# Questions put to a winged-helix surface and its antibody

What must a binder offer a surface that is greasy and charged at once? This site sets nonpolar strand residues among arginines, acids and small polar loop residues. Oily side chains need oily partners, while buried charges need company.

The target is an HTH arsR-type domain-containing protein from Thermoprotei; domains of this family typically regulate transcription by binding DNA. The binder is an antibody Fv, with a heavy and a light chain. Each chain is numbered sequentially, not by an antibody scheme.

Target sequence: MGRPADADQYVRVLRLLVNTLKDDVRVSLLVELATQGPCSLHSLSRRLGVGHRKVGRALKQLESLGVIRVHSITAGGGRKYKFYSVDEAVGSVLREALKSSHTPT

Starting design, heavy then light: VH: QVQLVQSGAEVAKPGTSVKLSCKASGYEFTEGVAQWVKQRPGQGLEWIGTIYINEGVAGYAQKFQGKATLTADKSSKTVYMHLSSLASEDSAVYYCARPTYPQLGGLAYWGQGTSVTVSS VL: DIVMTQSHLSMSTSLGDPVSITCKASQDIKNYLAWYQQKPGQSPRRLIYSASLRDIGVPDRFTGSGAGTDFTFTISSVQAEDLAVYYCQQYESLPFTFGGGTKLEIK

This is the structural model for those sequences.
Amino acid sequence: MGRPADADQYVRVLRLLVNTLKDDVRVSLLVELATQGPCSLHSLSRRLGVGHRKVGRALKQLESLGVIRVHSITAGGGRKYKFYSVDEAVGSVLREALKSSHTPT
Amino acid sequence: QVQLVQSGAEVAKPGTSVKLSCKASGYEFTEGVAQWVKQRPGQGLEWIGTIYINEGVAGYAQKFQGKATLTADKSSKTVYMHLSSLASEDSAVYYCARPTYPQLGGLAYWGQGTSVTVSS
Amino acid sequence: DIVMTQSHLSMSTSLGDPVSITCKASQDIKNYLAWYQQKPGQSPRRLIYSASLRDIGVPDRFTGSGAGTDFTFTISSVQAEDLAVYYCQQYESLPFTFGGGTKLEIK
Repeated sequence: MGRPADADQYVRVLRLLVNTLKDDVRVSLLVELATQGPCSLHSLSRRLGVGHRKVGRALKQLESLGVIRVHSITAGGGRKYKFYSVDEAVGSVLREALKSSHTPT
Repeated sequence: QVQLVQSGAEVAKPGTSVKLSCKASGYEFTEGVAQWVKQRPGQGLEWIGTIYINEGVAGYAQKFQGKATLTADKSSKTVYMHLSSLASEDSAVYYCARPTYPQLGGLAYWGQGTSVTVSS
Repeated sequence: DIVMTQSHLSMSTSLGDPVSITCKASQDIKNYLAWYQQKPGQSPRRLIYSASLRDIGVPDRFTGSGAGTDFTFTISSVQAEDLAVYYCQQYESLPFTFGGGTKLEIK
């Protein structure tokens, strides 16, 4: 079974997640982004029941760790929106892990 | 698997408008984003814009500001592109496309394209 | 806007020969780059994403490399069905711009 490239990716992603796993808000944000797709800060705050400031701090931490990406859109009328998404490699690993969590009965 | 089915070909007169649709189906779907791409006959691909479906917020390349308007209907998994003030340069094939997971921009799923012909 | 430049509008090659197509970004896009193949009359098909990762079902002869601003797409042994136009696209920042395309022709 060809493992080296896949195993190296998993190790790299796990190392990126170490600081994320120490905090419930960061974990909840990553799971939400990996399963529901890109969200604004406001939507994440509402869905998780966590205040905007706490969510904002956690998003900055996740961005600095390289586990999420951010994109800005300027809509009509000049209003700016930020949308957050999970890094492609991180998301792949998280979704595989979440599939496995449905197996035990 | 995600499938993107676009509305049929359009023939329109200059100065009029058209509304194109793109419906997503399949087990694995993201409701995050859909993107639109223009291709004139014999020409390359031009990125038009993206829509964040849950928020209803769209962003556009500068060239398409005021020309294209993106909207979405979450319940039917359909996105729309309205093209206004049609001119001959708007004659093209228009693709809808989606990334594998939202915000990646790498367009994994493509619709079959909708041909728009603006006749003078 | 990030400008994506494919310096050759067309390239000619012989069956079985290698060919490389280049794409240059006007600023650092890290590895957020995709390569697309478009055959006549068809929708584009993504072959490569994240600069170097092949999509499922894409033959091993197709490879991508590079990071930052300079990217290369290589076909190690060109086959008849590889006759197409090849586009790069950055997805680091909006708008997600395409390169102008490179048409592969077979002698």

Every structure here, and every rise or fall in binding, is computed rather than measured. Whether any of these designs truly binds is unknown.

On the target, I73, Y81 and F83 supply much of the greasy surface, R47, R69 and R95 the positive charge, and D87 and E88 the negative. Each trial changes the working design, which is replaced only when a variant is predicted to bind better.

## The strand patch and the third heavy loop

Could you be kind and say whether the binder attaches better than before after heavy Y52F in CDR-H2, heavy Q103T in CDR-H3 and light E92T in CDR-L3?

No, about as before, by prediction, so the working design stays. F52 rests on the target's P38, I73 and F83 just as Y52 did, which suggests that the tyrosine's hydroxyl matters little. T103 moves from grazing P38 and S85 to lying against E88. T92 keeps its backbone hydrogen bond to R69 but loses the one to H71.

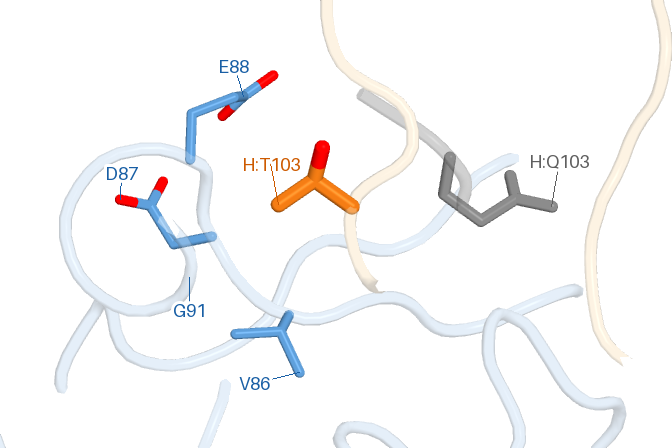
Heavy Q103T, with the old side chain in gray, the new one in orange and target residues V86, D87, E88 and G91 in blue. The close-ups each come from a single predicted structure, whose polar contacts are dashed; the text goes by what most predictions agree on, which may be fewer bonds.

How do the heavy A58Q and Y101R substitutions, in CDR-H2 and CDR-H3, alter the interaction between binder and target?

The interaction is diminished, the model predicts, and neither substitution is kept. Position 58 only grazes I73 before and after. Y101 lies against the target's R95, whereas R101 turns to Q36 and hydrogen-bonds there. An arginine is poorly suited to a site beside another arginine, which may contribute, but the two substitutions are not separated.

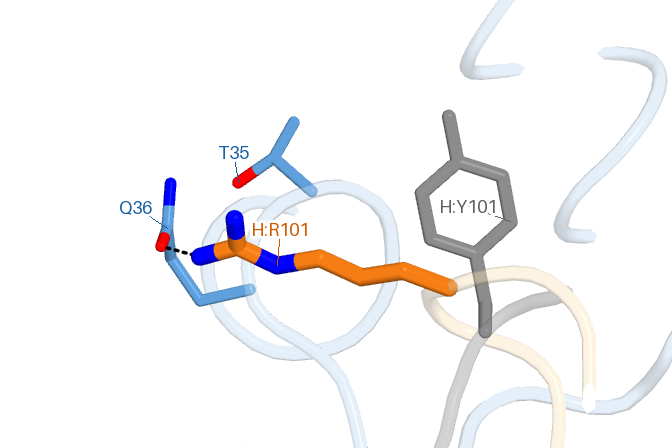
Heavy Y101R beside target residues T35 and Q36.

Does heavy V57Y, in CDR-H2, leave binding unchanged?

No, predicted binding goes down, and by a large margin; V57 stays. In the working design this valine nestles against Y81 and F83. The variant yields no complex reliable enough to read contacts from. As this is a lone substitution, the loss belongs to it, and the likeliest reason is size: tyrosine is much bulkier than valine.

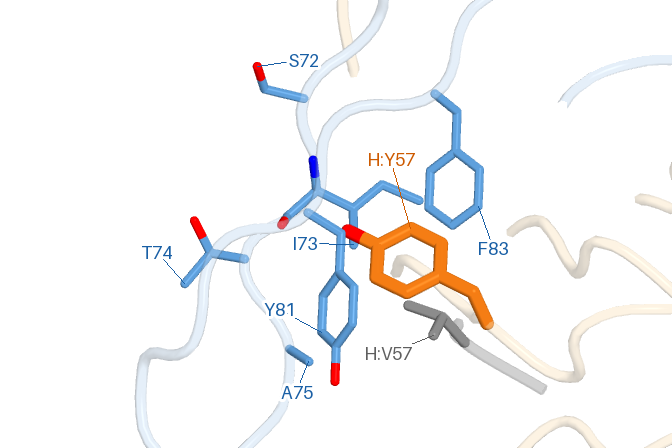
Heavy V57Y near target residues I73, Y81 and F83, with the variant laid onto the earlier design's pose.

In what direction, if any, would heavy L104H, in CDR-H3, move binding to the target?

No direction; it is expected to stay put, and the working design is unchanged. L104 merely brushes R69. H104 gains a great deal on paper, touching P38, H71, F83 and S85, with hydrogen bonds to H71 and S85. The contacts don't explain why so much new contact brings no predicted benefit.

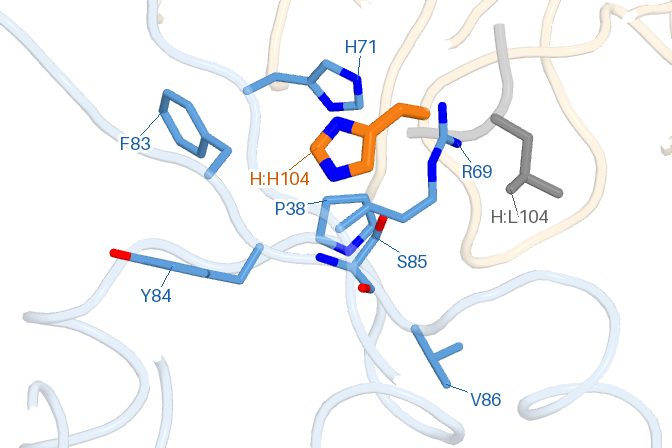
Heavy L104H among target residues P38, H71, F83 and S85.

Is binding lower or higher after heavy A58I in CDR-H2, heavy Y101H in CDR-H3 and light S50R in CDR-L2?

Lower, and far lower, according to the prediction; all three are dropped. Beforehand, A58 grazes I73, Y101 lies on R95 and S50 sits at the margin of E88. Afterwards the modelled complex is too uncertain to say what the new residues touch. The cause therefore stays open, and no single substitution can be blamed.

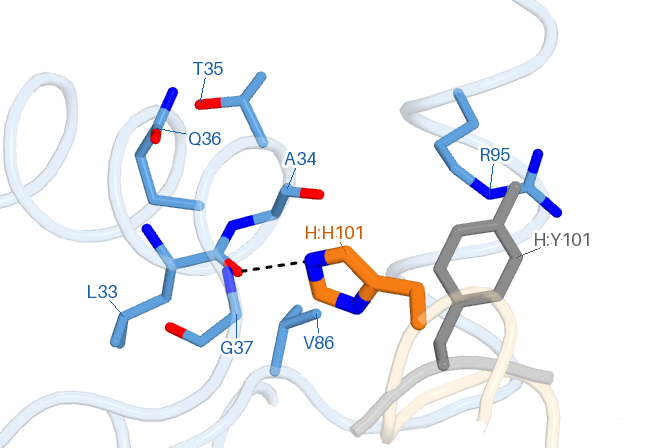
Heavy Y101H near target residues T35, Q36, G37 and R95.

What verdict would you give heavy E55R in CDR-H2, heavy Y101F in CDR-H3 and light F96H in CDR-L3?

Unfavourable; predicted binding drops heavily, and the working design stands. E55 hydrogen-bonds to the target's S40 and S43 and touches F83, Y101 covers R95, and F96 lies against H71. What replaces these contacts is unknown, since the prediction does not settle on a dependable arrangement. Losing the glutamate's hydrogen bonds may hurt, but three changes arrive together.

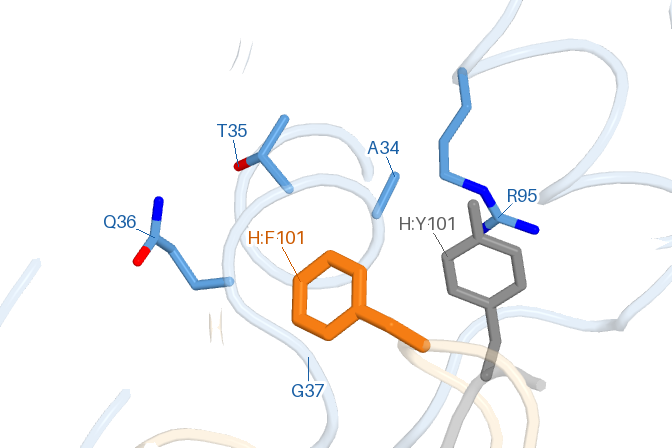
Heavy Y101F near target residues A34, Q36, G37 and R95.

## The light chain's edge and the loop tips

Could you be kind and say whether light L94D, in CDR-L3, makes the binder attach better than before?

No, about as before in the prediction, so L94 remains. D94 still rests on the target's I73, a partner that offers an acid nothing in return. Elsewhere, heavy N54 gains a hydrogen bond to R47, while light Y32 loses its own to D87. The flat result suggests that this position is not demanding.

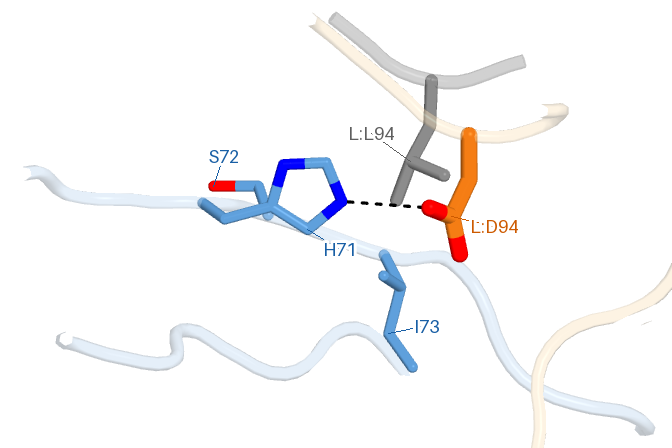
Light L94D beside target residues H71, S72 and I73.

How does heavy T100E, in CDR-H3, alter the interaction?

The interaction is enhanced, by prediction, and E100 joins the working design. The credit is its own, as nothing else changes. Yet neither T100 nor E100 holds any lasting contact with the target. Light Y91 now lies on E88, and heavy P102 leaves G37, but similar shifts accompany flat results in other trials. The contacts leave this gain unexplained.

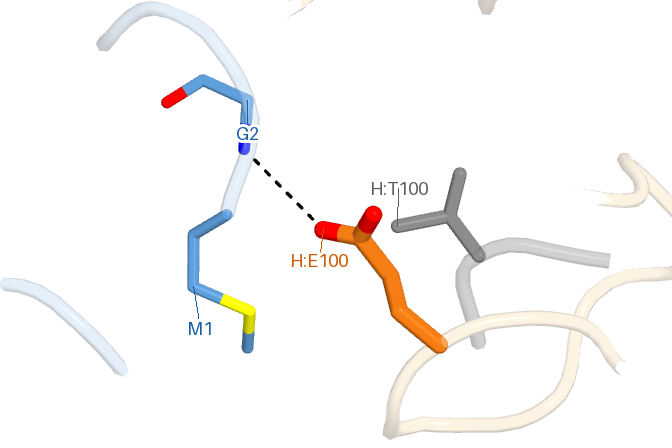
Heavy T100E near target residues M1 and G2.

Do heavy Y52W and E55V, both in CDR-H2, together with the framework substitution light Y49L, leave binding unchanged?

No, binding is predicted to go down, and steeply; none is carried forward. W52 keeps the contacts of Y52 with P38, I73 and F83, and position 49 only skims E88 either way. The visible loss is at 55: the glutamate's hydrogen bonds to S40 and S43 vanish, and V55 retains only F83. A nonpolar valine cannot replace those bonds, a plausible part of the fall, though the trio is not untangled.

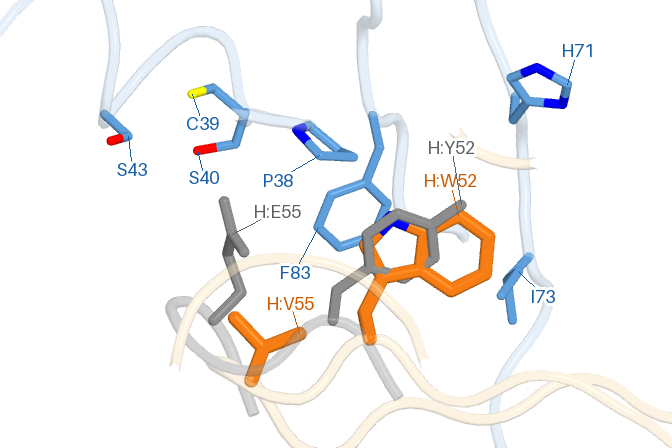
Heavy Y52W and E55V among target residues P38, S40, S43, I73 and F83.

In what direction would heavy N54Y in CDR-H2, light S50E in CDR-L2 and light Y91D in CDR-L3 move binding?

Downward, the model expects, so the working design holds. N54 only skims S43 and R47, and Y54 finds no steady partner. S50 hydrogen-bonds to E88; E50 bonds to that residue's backbone but brings its negative charge near D87. D91 gains a salt bridge with R69 but gives up the tyrosine's contact and hydrogen bond with E88. Added negative charge beside target acids may contribute, though the shares can't be divided.

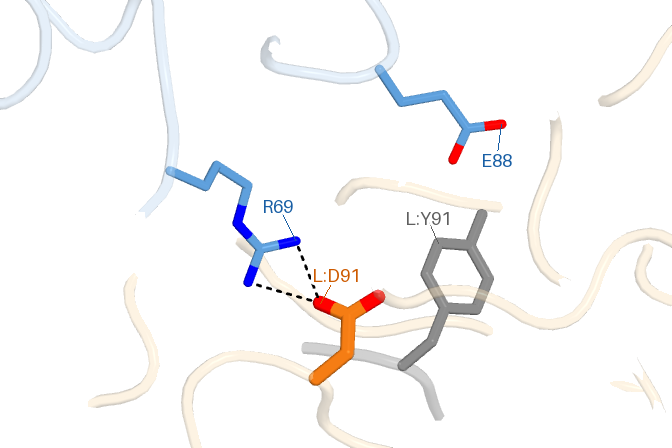
Light Y91D between target residues R69 and E88.

Is binding lower or higher after heavy Q103Y in CDR-H3 and light R54W in CDR-L2?

Neither; it is essentially the same by prediction, and both originals stay. Q103 scarcely meets P38, whereas Y103 lies against V86, E88 and G91 and hydrogen-bonds to the backbone of S92. Light R54 sits near the target's R3, an unfavourable pairing of like charges, and W54 relieves it by resting on R3. Heavy E55, however, loses its hydrogen bonds to S40, which may offset these gains.

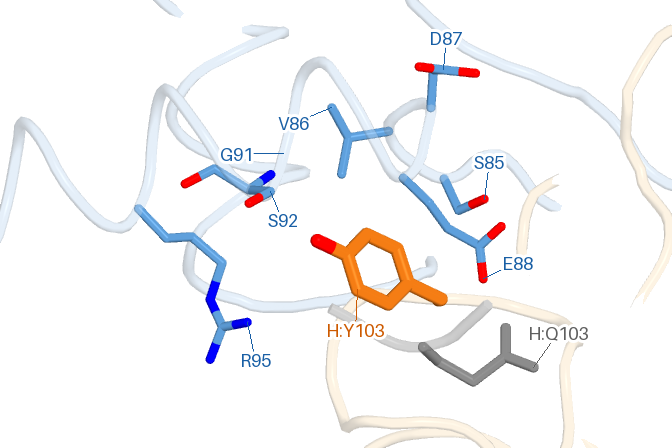
Heavy Q103Y near target residues V86, E88, G91 and S92.

## The strand patch and the Q36 region

What verdict would you give heavy Y52F and V57I, both in CDR-H2, with light L94V in CDR-L3?

Favourable; predicted binding goes up, and all three enter the working design. F52 repeats the contacts of Y52 with P38, I73 and F83. I57 keeps Y81 and F83 but leaves I73, while V94 keeps I73 and leaves H71. Heavy Y60 gains a backbone hydrogen bond with T74 and touches A75. Nonpolar side chains suit this greasy patch, a reasonable inference for the set, but no one substitution earns the credit.

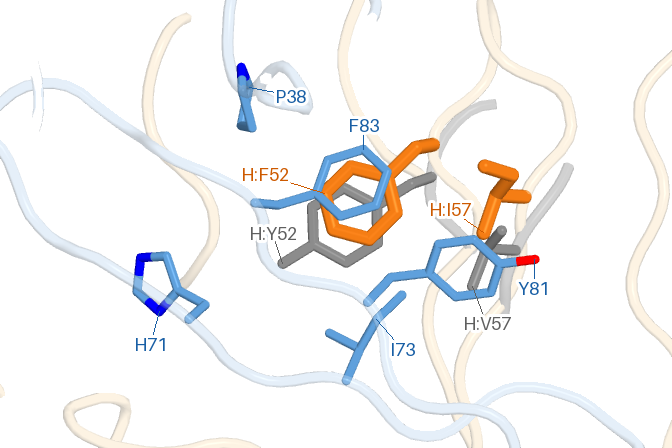
Heavy Y52F and V57I over target residues P38, I73, Y81 and F83.

Could you be kind and say whether heavy E31K, in CDR-H1, makes the binder attach better than before?

No, about as before, the prediction says, and E31 is retained for now. E31 forms a salt bridge with the target's R47. K31, with its charge reversed, abandons that partner, lies against Q36 and hydrogen-bonds to the backbone of T35. One set of polar contacts seems to pay for the other.

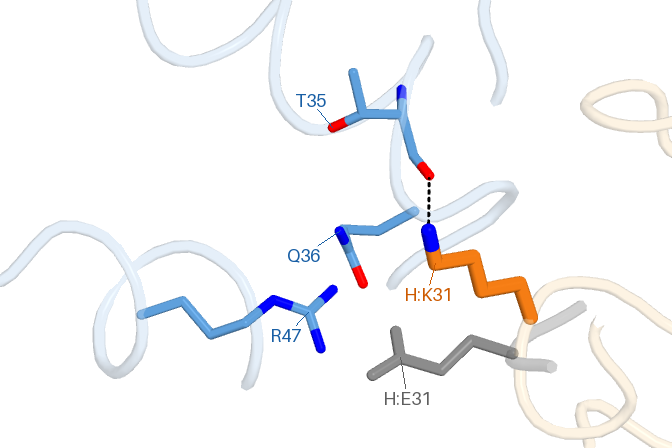
Heavy E31K near target residues T35, Q36 and R47.

How does the same E31K, now joined by heavy Y101V in CDR-H3, alter the interaction?

The interaction is enhanced, by prediction, and both substitutions are carried forward. Y101 touches T35, Q36 and G37 and hydrogen-bonds to the backbones of T35 and Q36; V101 keeps only the contact with Q36. K31 also lies on Q36, and heavy G32 gains a backbone-to-backbone hydrogen bond there. Since E31K alone is flat, the gain points to Y101V, at least alongside K31. Why fewer direct contacts should serve better is not evident.

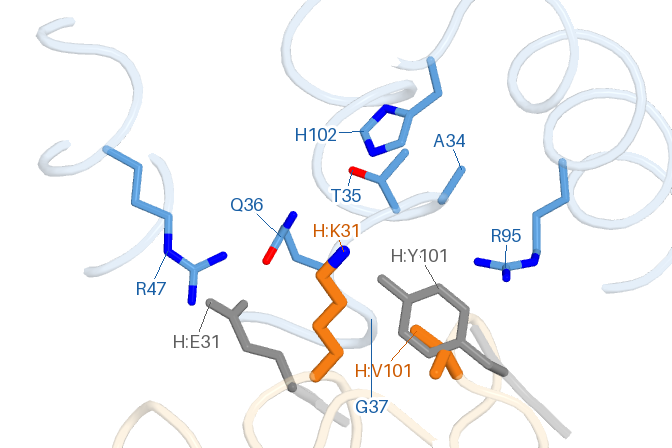
Heavy Y101V and E31K around target residues T35, Q36, G37, R47 and R95.

## The E88 and R69 side

Do heavy G32F in CDR-H1 and light S50I in CDR-L2 leave binding unchanged?

No, predicted binding goes down, and the working design keeps G32 and S50. F32 loses the backbone hydrogen bond with Q36 and only skims R95. I50 swaps the serine's hydrogen bond to E88 for plain contact with E88 and A89. A nonpolar side chain is a poor match for an acid, so both losses may count, in proportions the trial cannot reveal.

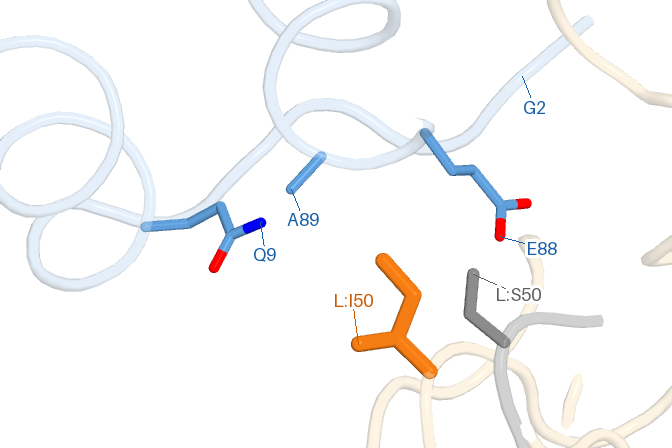
Light S50I near target residues G2, Q9, E88 and A89.

In what direction, if any, would light E92L, in CDR-L3, move binding?

No direction; it is predicted to stay put, and E92 remains. The glutamate's salt bridge with R69 disappears, but the hydrogen bond from the backbone of residue 92 to R69 survives. That persistent bond may be what matters here, since it does not depend on the side chain's charge.

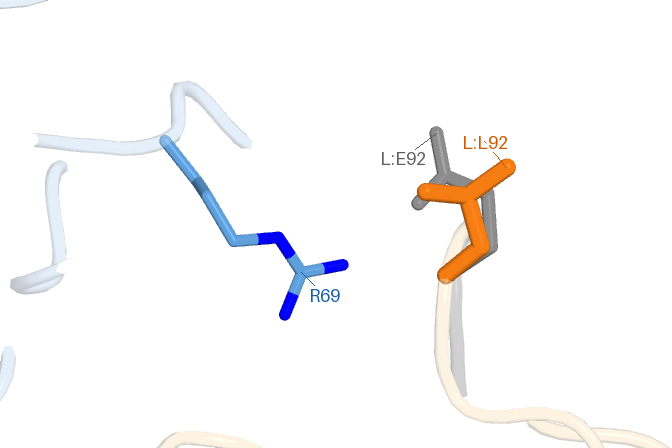
Light E92L beside target residue R69.

The best design overall is thus the working design formed by adding heavy E31K and Y101V. It also carries heavy Y52F, V57I and T100E and light L94V, and is predicted to bind far better than the start.

Final design, heavy then light: VH: QVQLVQSGAEVAKPGTSVKLSCKASGYEFTKGVAQWVKQRPGQGLEWIGTIFINEGIAGYAQKFQGKATLTADKSSKTVYMHLSSLASEDSAVYYCARPEVPQLGGLAYWGQGTSVTVSS VL: DIVMTQSHLSMSTSLGDPVSITCKASQDIKNYLAWYQQKPGQSPRRLIYSASLRDIGVPDRFTGSGAGTDFTFTISSVQAEDLAVYYCQQYESVPFTFGGGTKLEIK

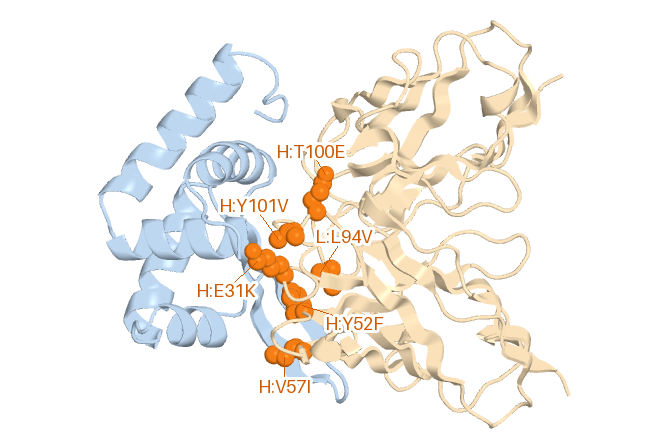
The whole final complex, target pale blue and binder pale orange, with the side chains that differ from the start shown as orange spheres.

## What this target wants from a binder

Which positions carry the interface? In the model, heavy F52 and I57 cover the greasy patch of P38, I73, Y81 and F83. The predictions favor an aromatic at 52, where phenylalanine does tyrosine's job, and a branched aliphatic at 57, where tyrosine alone is costly. Heavy E55 hydrogen-bonds to S40, and both replacements fall within losing groups, so keeping the acid is prudent though unproven.

Around Q36, the predictions favor valine at heavy 101 when lysine is at 31, with G32 left small. Arginine, histidine and phenylalanine at 101 appear only in losing combinations. Heavy E100 helps for reasons the contacts do not show.

On the light chain, S50 and Y91 both hydrogen-bond to E88. Arginine, glutamate and isoleucine at 50, and aspartate at 91, all sit in losing groups, so a small polar residue and a tyrosine look safest. Positions 92 and 94 are more forgiving: losing the charge at 92 or adding one at 94 leaves predicted binding flat.

What should be avoided? Chiefly bulk at heavy 57 and, more tentatively, the loss of E55 or of the polar partners of E88. Nor should contacts simply be counted: heavy L104H gains many without predicted benefit, while Y101V sheds several in a variant that improves.